# Side-chain substitutions in a nanobody against a WbqC-like protein

The surface this nanobody covers on its target, a WbqC-like protein from Capnocytophaga, consists of one face of a helix, a neighboring strand and the loops around them. It mixes hydrophobic side chains with polar groups and positive charges. All structures and outcomes here are predictions from a model, and none has been checked by experiment.

Target sequence: MVEQVLLHPTYFPSIAQFHLMLNKPCVLEVSDNYQKQTLRNRTYIYGANGKQSLNLPIKHVGGDTGRQLFKDVKVENNFLWQRLHWKSLETAYRTSPYFEYYEDDLVRIFEKQYTYLLDVNIDTIETVLACLLVHINFDKTKTYEAEPQGVKDYRFLSSAKKKYPVTIPSYHQIFSDKYGFIPNLSILDLLFHEGPNTQEFLTKVKV

Starting nanobody: QVQLQESGGGLVQAGGSLRLSCAASGNIGGINQMGWYRQAPGKEREFVAAITKDGVTDYADSVKGRFTISRDNAKNTVYLQMNSLKPEDTAVYYCASIDDGYWGQGTQVTVSS

Predicted complex (target, then binder):
């Protein structure tokens, strides 16, 4: 019996996070505070100038010291982030083997109106699962526990700044001649290069 | 955390040109998406142009062909070259760090007929 894992629902999750979401029973942490410098509102792609972040702008509260629950965070739609993110994905991946194959499914994220960051993140996860022809009902936390019992805590994977040991097998990336292989980007990088083989590839990831 | 400093605004006659600059400083690690927005008196703030670190650009329809956004990644500075200016381009122009949702203080552009 595989122990449940506890993860944050993040914006187009990293390959390491998506490996766990697909291959382990998973509970989504939705009851904690929003934290800056995390993958909650950012993901990384491989652009022509190397590793590039896509950051979802959010509404700030309470100045420098304001705190808000992750589930209460609102997106800042006054910045046209959906147009710019989609254009960045097209530019980075249009010549990849599978961008056009998944384009119509993914573009809907960038045409839908959102209020809450959490809703965007859940939609990105479900859309990628649908691209893989997989359906998973995720349990979600109802209360925050700093040291949760009975689950394996992988919430640290949402950190944008901290390094952690993961093993991502190499695969072709269209800009790797210039900047080499970049591991553990957004699941989108893997999806656009490996397409239908993505699920099998994820079985070889070690976290 | 991010500070945005605009410059280059002013008064110009219709048909003229201006170049706006926006320098970003502070905790700017990983800033990718920068842009320009504008607000005319009595109107909502509207999108003008955006650019990514990778050089992907986007423009509002009202400025396509007349305005050009560019950036110098080494200096973390974004530029807006505004040509063929019209009185309806009169506004306060704001630099934005789209990634973090921050605005600069704005610079006035006034186009006289």
């Amino acid at each position: 019996m595989v122990e449940q894992v506890l993860l944050h629902p993040t914006y187009f999750p990293s390959i390491a996070q998506f490996h766990l979401m697909l291959n382990k029973p998973c509970v989504l942490e939705v009851s904690d505070n929003y934290q800056k410098q995390t993958l909650r509102n950012r993901t990384y792609i491989y652009g022509a100038n190397g590793k590039q972040s896509l950051n979802l702008p959010i509404k700030h509260v309470g100045g420098d010291t304001g705190r808000q629950l992750f589930k209460d965070v609102k997106v800042e739609n006054n910045f046209l982030w959906q147009r710019l993110h989609w254009k960045s994905l097209e530019t980075a991946y249009r010549t990849s083997p599978y961008f056009e194959y998944y384009e119509d499914d993914l573009v809907r994220i960038f045409e839908k109106q959102y209020t809450y960051l959490l809703d965007v993140n859940i939609d990105t996860i479900e859309t990628v699962l649908a691209c893989l022809l997989v359906h998973i009902n995720f349990d979600k936390t109802k209360t925050y526990e700093a040291e949760p019992q009975g689950v394996k805590d992988y919430r640290f994977l949402s950190s944008a700044k901290k390094k952690y040991p993961v093993t991502i097998p190499s695969y072709h990336q269209i800009f790797s001649d210039k900047y080499g292989f970049i591991p553990n980007l957004s699941i989108l990088d893997l999806l656009f290069h490996e397409g239908p083989n993505t699920q099998e590839f994820l079985t070889k990831v070690k976290v | 955390q991010v500070q945005l400093q605009e410059s280059g605004g002013g008064l110009v006659q219709a048909g003229g040109s201006l170049r706006l600059s926006c320098a970003a400083s502070g905790n700017i690690g990983g800033i990718n998406q920068m842009g320009w927005y504008r607000q005319a008196p009595g109107k909502e703030r509207e999108f003008v142009a955006a650019i990514t670190k990778d050089g992907v650009t986007d423009y509002a329809d009202s400025v396509k062909g007349r305005f050009t956004i560019s950036r110098d990644n080494a200096k973390n500075t974004v530029y807006l070259q505004m040509n063929s200016l019209k009185p309806e381009d009169t506004a306060v122009y704001y630099c934005a760090s789209i990634d973090d949702g921050y605005w600069g203080q704005g610079t006035q552009v006034t186009v006289s007929s």

Residues are numbered sequentially along each chain, without an antibody numbering scheme. Every substitution is in the nanobody, and each mutant is compared with the parent, meaning the best design up to that point.

## Q33E

Q: Does the Q33E mutant represent an improvement in predicted binding to the target?

A: No, a regression. In the parent, CDR1 residue Q33 lies against target L84 and hydrogen-bonds to target H85 and the backbone of N55. The mutant cannot be placed reliably on the target. Glutamate keeps glutamine's shape but swaps a hydrogen-bond donor for a negative charge, which may suit this site poorly.

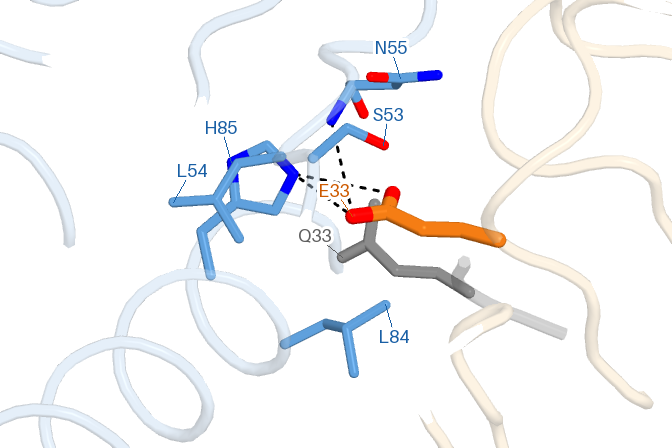
Q33E near target N55, L84 and H85, with the old side chain in gray, the new one in orange and target residues in blue. Dashes in these pictures mark polar contacts in a single prediction; the text follows the consensus of the predictions, so the two can differ.

## D100T

Q: Predicted gain, loss or no change from D100T?

A: Loss. D100, in CDR3, hydrogen-bonds through its backbone to target H60, and with threonine the binding position becomes uncertain. Since the bond uses the backbone, the contacts offer no direct explanation, though a branched side chain might reshape the loop.

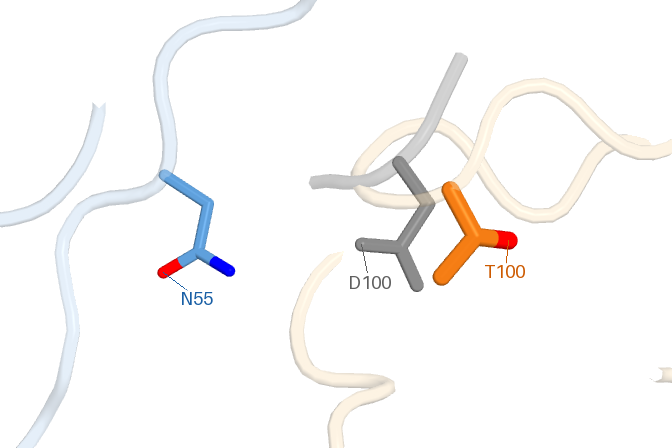
D100T with target N55.

## V56H

Q: Does V56H cost us anything in predicted binding?

A: Yes, a great deal. V56, in CDR2, rests against K87 and T91 on the target helix, whereas the mutant has no dependable binding position. A larger, polar ring probably fits badly where compact valine sits.

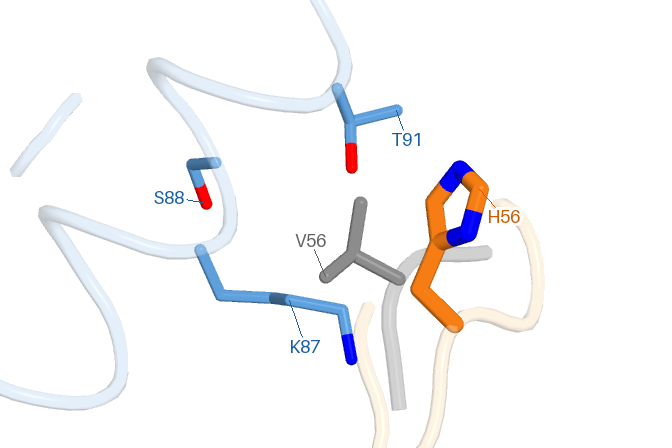
V56H beside target K87, S88 and T91.

## G30S

Q: Is G30S predicted to improve binding?

A: No; binding is about the same. G30, in CDR1, only grazes target S53, and serine makes no lasting contact. The position seems too peripheral for a hydroxyl to matter, and the parent stays.

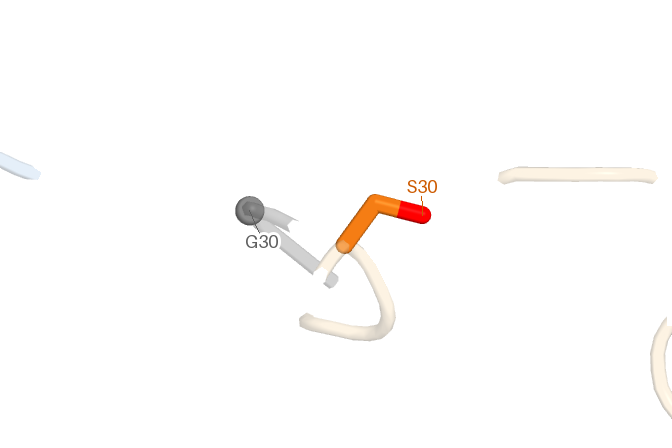
G30S, with no target residue near enough to draw.

## T52R

Q: Gain, loss or no change in modelled binding from T52R?

A: Loss. The nanobody's T52, in CDR2, sits against target L84, and with arginine the model finds no convincing arrangement. A long, charged side chain may crowd this hydrophobic contact, on a helix that already carries positive charge.

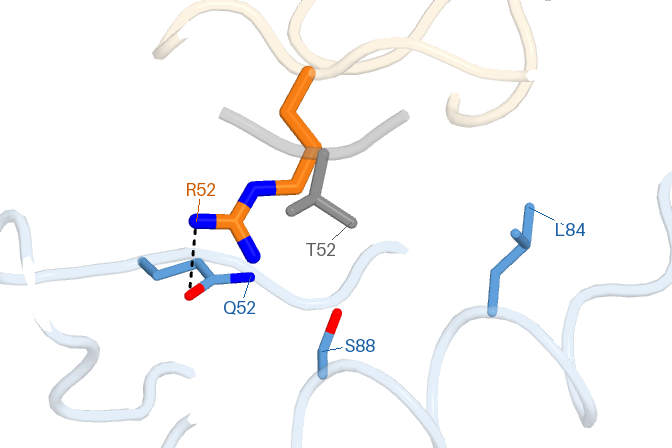
T52R among target Q52, L84 and S88.

## G30N

Q: Is G30N expected to cost us any binding?

A: No cost; binding roughly holds. Asparagine, like glycine, just brushes target S53. As with serine, a small polar group at this edge of CDR1 adds nothing evident, so the parent is kept.

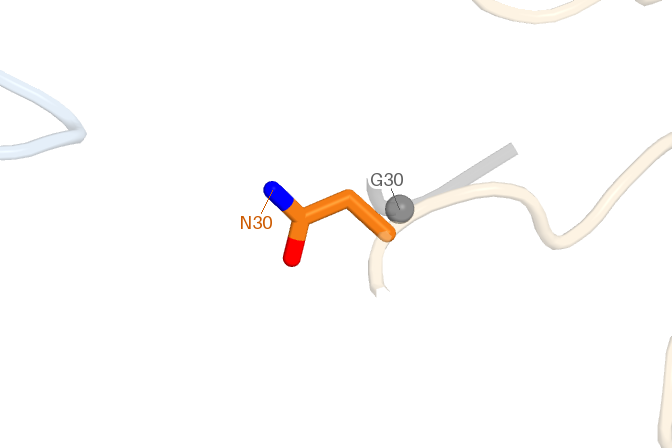
G30N, with no target residue close enough to show.

## D54N

Q: Does the D54N mutant represent an improvement in predicted binding?

A: Yes, a large improvement. D54, in CDR2, lies against target G47, A48 and Q52, and hydrogen-bonds to the backbone of A48 and to both the backbone and side chain of N49. The new asparagine rests on target N49 and Q52 and bonds to N49 through its own backbone.

Giving up hydrogen bonds need not be harmful. Aspartate has no positive partner among these contacts, so a neutral amide of the same size probably costs less to bury. This mutant becomes the parent.

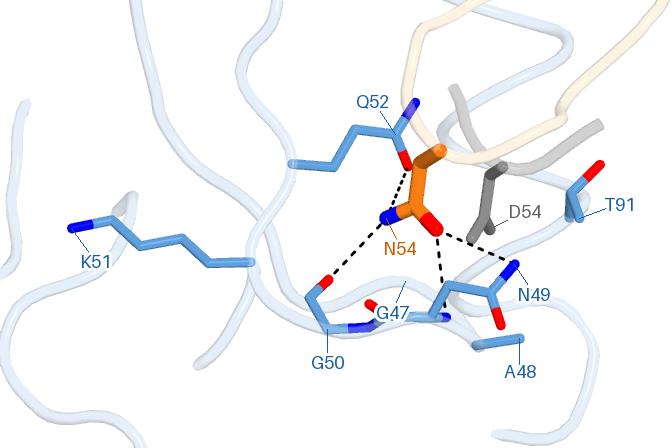
D54N beside target G47, A48, N49, G50 and Q52.

## Q33E

Q: With D54N in place, is the prediction for Q33E gain, loss or no change?

A: Loss, and a large one. Q33 still contacts target L84, H85 and the N55 backbone in this parent, and glutamate again leaves the complex poorly defined. The change in CDR2 does not make an acid acceptable here.

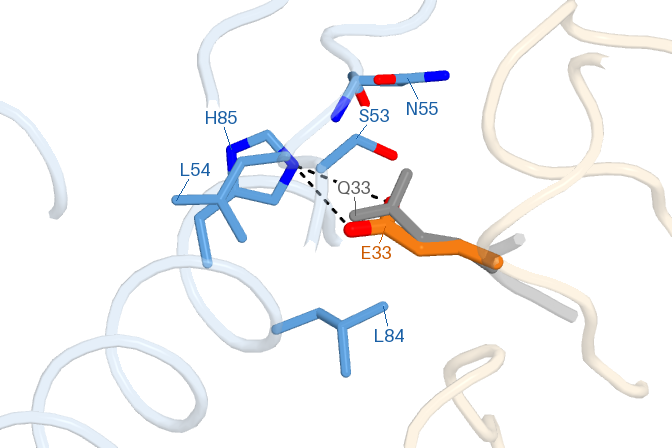
Q33E near target S53, N55, L84 and H85.

## Y59Q and G101D

Q: Do Y59Q and G101D together cost us anything in predicted binding?

A: Yes, much is lost. In CDR2, the backbone hydrogen bond from Y59 to target R83 fades to a slight touch with glutamine. In CDR3, G101 only skims target P57 and F79, while aspartate meets H60 and approaches the similarly charged E76.

Elsewhere, nanobody Y37 and I98 gain contact with target N78 and P57, respectively. However, Y37 loses its bond to the target L80 backbone, and nanobody A50 and N54 part from target L84 and N49. Charge repulsion may contribute, but neither substitution can be blamed alone.

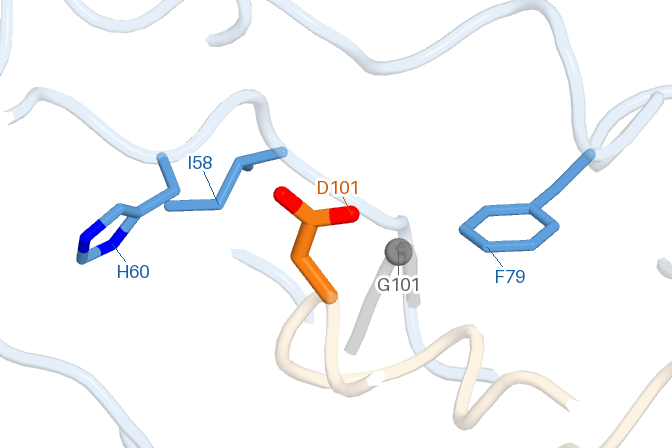
G101D with target I58, H60 and F79.

## D100T

Q: Does D100T improve predicted binding on the D54N parent?

A: No, it is a large regression. D100 has the same backbone bond to target H60 as before, and the threonine mutant again has no trustworthy placement. The repeat strengthens the case against threonine without revealing the cause.

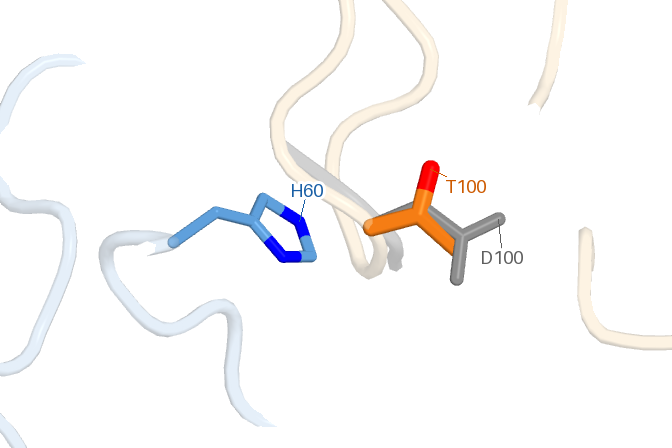
D100T with target H60.

## I98F

Q: Predicted gain, loss or no change from I98F?

A: A large loss. I98, in CDR3, leans on target F79, and phenylalanine reaches both F79 and L84. Nanobody Y37 gains a hydrogen bond to the target N78 backbone and D99 gains one to target N55, while nanobody D58 stops resting against target R83. These mostly favorable-looking changes do not explain the drop.

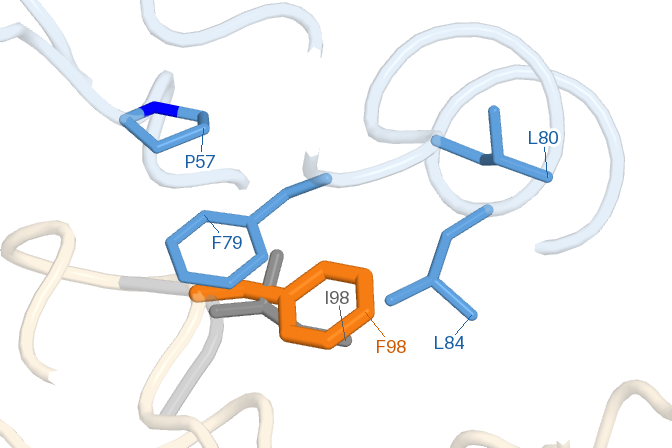
I98F among target P57, F79, L80 and L84.

## Y59T and Y102K

Q: Is there a predicted cost to combining Y59T and Y102K?

A: No, the pair gains binding. T59 keeps the backbone hydrogen bond to target R83. In CDR3, Y102 lies against target H60, whereas lysine only grazes F79. Nanobody I98 picks up target P57, and D100 loses its backbone bond to H60.

CDR3 may be settling more favorably away from H60, but the credit cannot be divided between the substitutions. Both join D54N in the new parent.

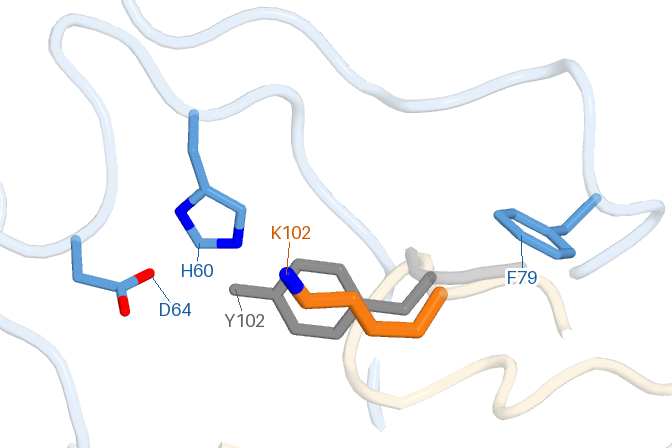
Y102K with target H60, D64 and F79.

## N54T and D100S

Q: Does the mutant with N54T and D100S represent a predicted improvement?

A: No, a large regression. The nanobody's N54 now hydrogen-bonds to the backbones of target N49 and G50. Threonine gives up those bonds and forms one to Q52, keeping its own backbone bond to N49. S100, like D100, hardly reaches target H60.

Nanobody N32 gains a bond to target S53, and T59 loses its bond to target R83. Asparagine may fit the target loop better than threonine does, but D100S could also account for the loss.

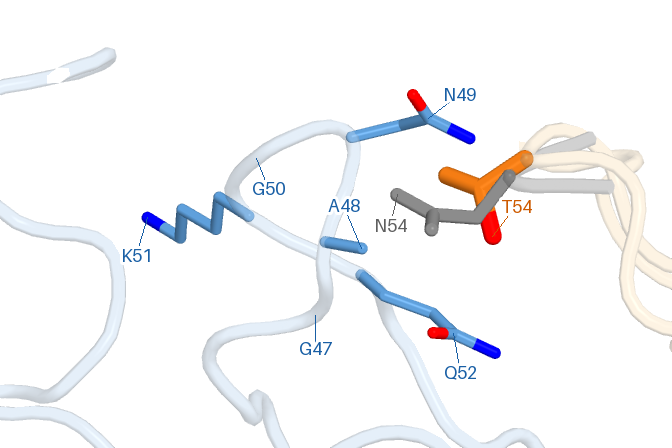
N54T beside target G47, A48, N49, G50 and Q52.

## Q33E

Q: On the parent carrying D54N, Y59T and Y102K, does the model give gain, loss or no change for Q33E?

A: A large loss. This time the mutant's contacts can be read: E33 keeps target L84 and the hydrogen bond to H85, but loses glutamine's contact with N55, including the bond to its backbone. Glutamine's amide can donate to a backbone carbonyl and a carboxylate cannot, a likely reason for the losses on all three parents.

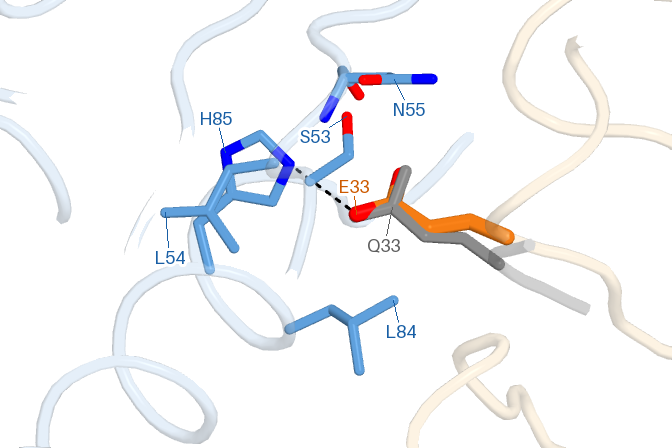
Q33E with target L54, N55, L84 and H85.

## D100L

Q: Does D100L cost us anything in modelled binding?

A: Yes, binding is lost. Aspartate and leucine both make only glancing contact with target H60, and nanobody T59 loses its backbone bond to target R83. Local contacts explain little. Since threonine also does worse here, aspartate may help through loop shape or by favoring exposure to water.

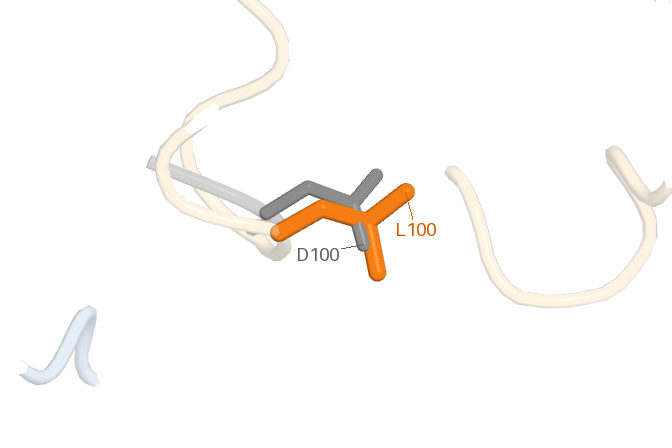
D100L, with no target residue near enough to appear.

## S97D and G101V

Q: Do S97D and G101V together improve predicted binding?

A: No; it is neither clearly better nor worse. Both positions are in CDR3. D97, like serine, only brushes target F79, while V101 turns glycine's faint contact into close ones with target P57, E76 and F79. Nanobody Y37 also gains a hydrogen bond to the target N78 backbone, and D99 one to target N55. The extra contacts bring no net benefit, perhaps because the substitutions offset each other, and neither is kept.

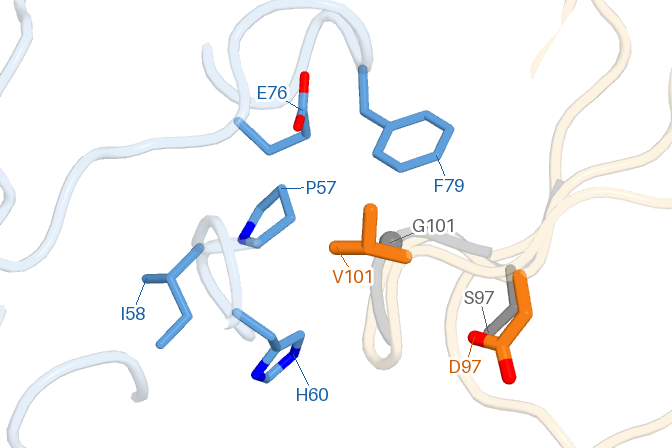
G101V and S97D with target P57, H60, E76 and F79.

## I98Y

Q: Gain, loss or no change in predicted binding from I98Y?

A: Gain. I98 contacts target P57 and F79, whereas tyrosine leaves P57 and spans F79, W81 and L84. Nanobody D99 gains a hydrogen bond to target N55, and Y37 loses contact with target F79.

An aromatic ring alone seems insufficient, since phenylalanine does badly on an earlier parent. Tyrosine's added reach to W81 may matter, although no hydrogen bond is seen for its hydroxyl and the difference in parents could contribute. I98Y is carried forward.

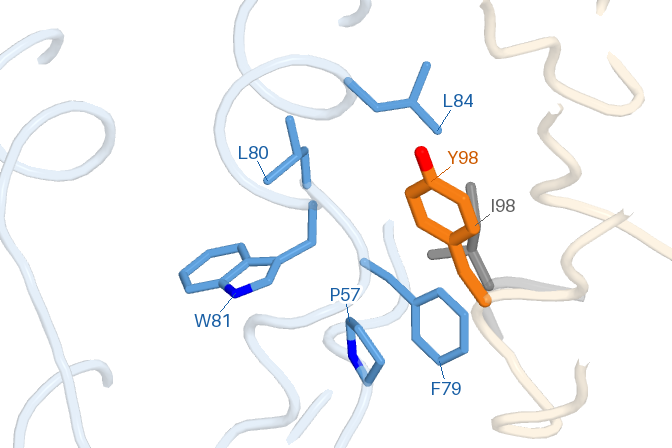
I98Y among target P57, F79, W81 and L84.

## D99H

Q: Is D99H expected to cost us any binding?

A: Yes, binding is lost. D99, in CDR3, lies against target N55 and hydrogen-bonds to it. Histidine gives up both interactions and bonds through its backbone to target H60. Nanobody N32 gains hydrogen bonds to target S53 and N55, but these apparently do not compensate. The short acid seems the better partner for N55, and the parent stays.

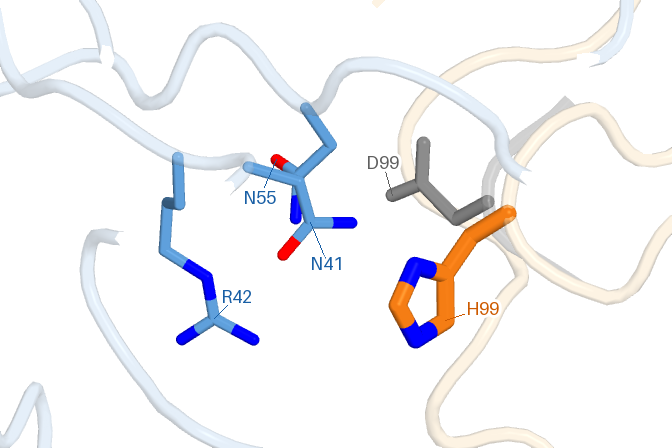
D99H with target N41, R42 and N55.

## What this target wants from a binder

The best design overall carries D54N, Y59T, I98Y and Y102K. It is predicted to bind far better than the starting nanobody, and its interface is modelled with confidence.

Final nanobody: QVQLQESGGGLVQAGGSLRLSCAASGNIGGINQMGWYRQAPGKEREFVAAITKNGVTDTADSVKGRFTISRDNAKNTVYLQMNSLKPEDTAVYYCASYDDGKWGQGTQVTVSS

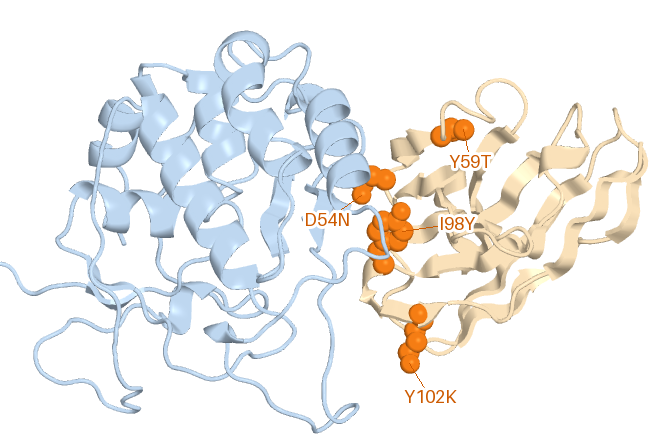
The whole final complex, with the target in pale blue, the nanobody in pale orange and side chains that differ from the start as orange spheres.

The predictions favor covering the target's hydrophobic F79, L80, W81 and L84. Nanobody Y98 spans much of this patch, with A96 and W103 on F79, F47 on L80, and the small A50 and T52 on L84. Nanobody Y37 adds a hydrogen bond to the L80 backbone. Farther along the target helix, compact V56 fits against K87, S88 and T91, and the nanobody's acidic D58 forms a salt bridge with R83.

Along the target strand and its adjoining loop, the predictions favor closely matched polar groups: glutamine at nanobody position 33 for the N55 backbone and H85, asparagine at 54 for N49 and Q52, and aspartate at 99 for N55. Nanobody N32 also bonds to the target S53 backbone. T59 and K102 are supported only as a pair, and D100 is best kept despite its slight contact. Position 30 tolerates glycine, serine or asparagine.

The predictions argue against acids at nanobody positions 33 and 54, arginine at 52, histidine at 56 or 99, phenylalanine at 98, and threonine or leucine at 100. Added contacts alone are a poor guide to predicted binding on this surface, where the largest gain comes from replacing a charged side chain with a neutral one of the same size.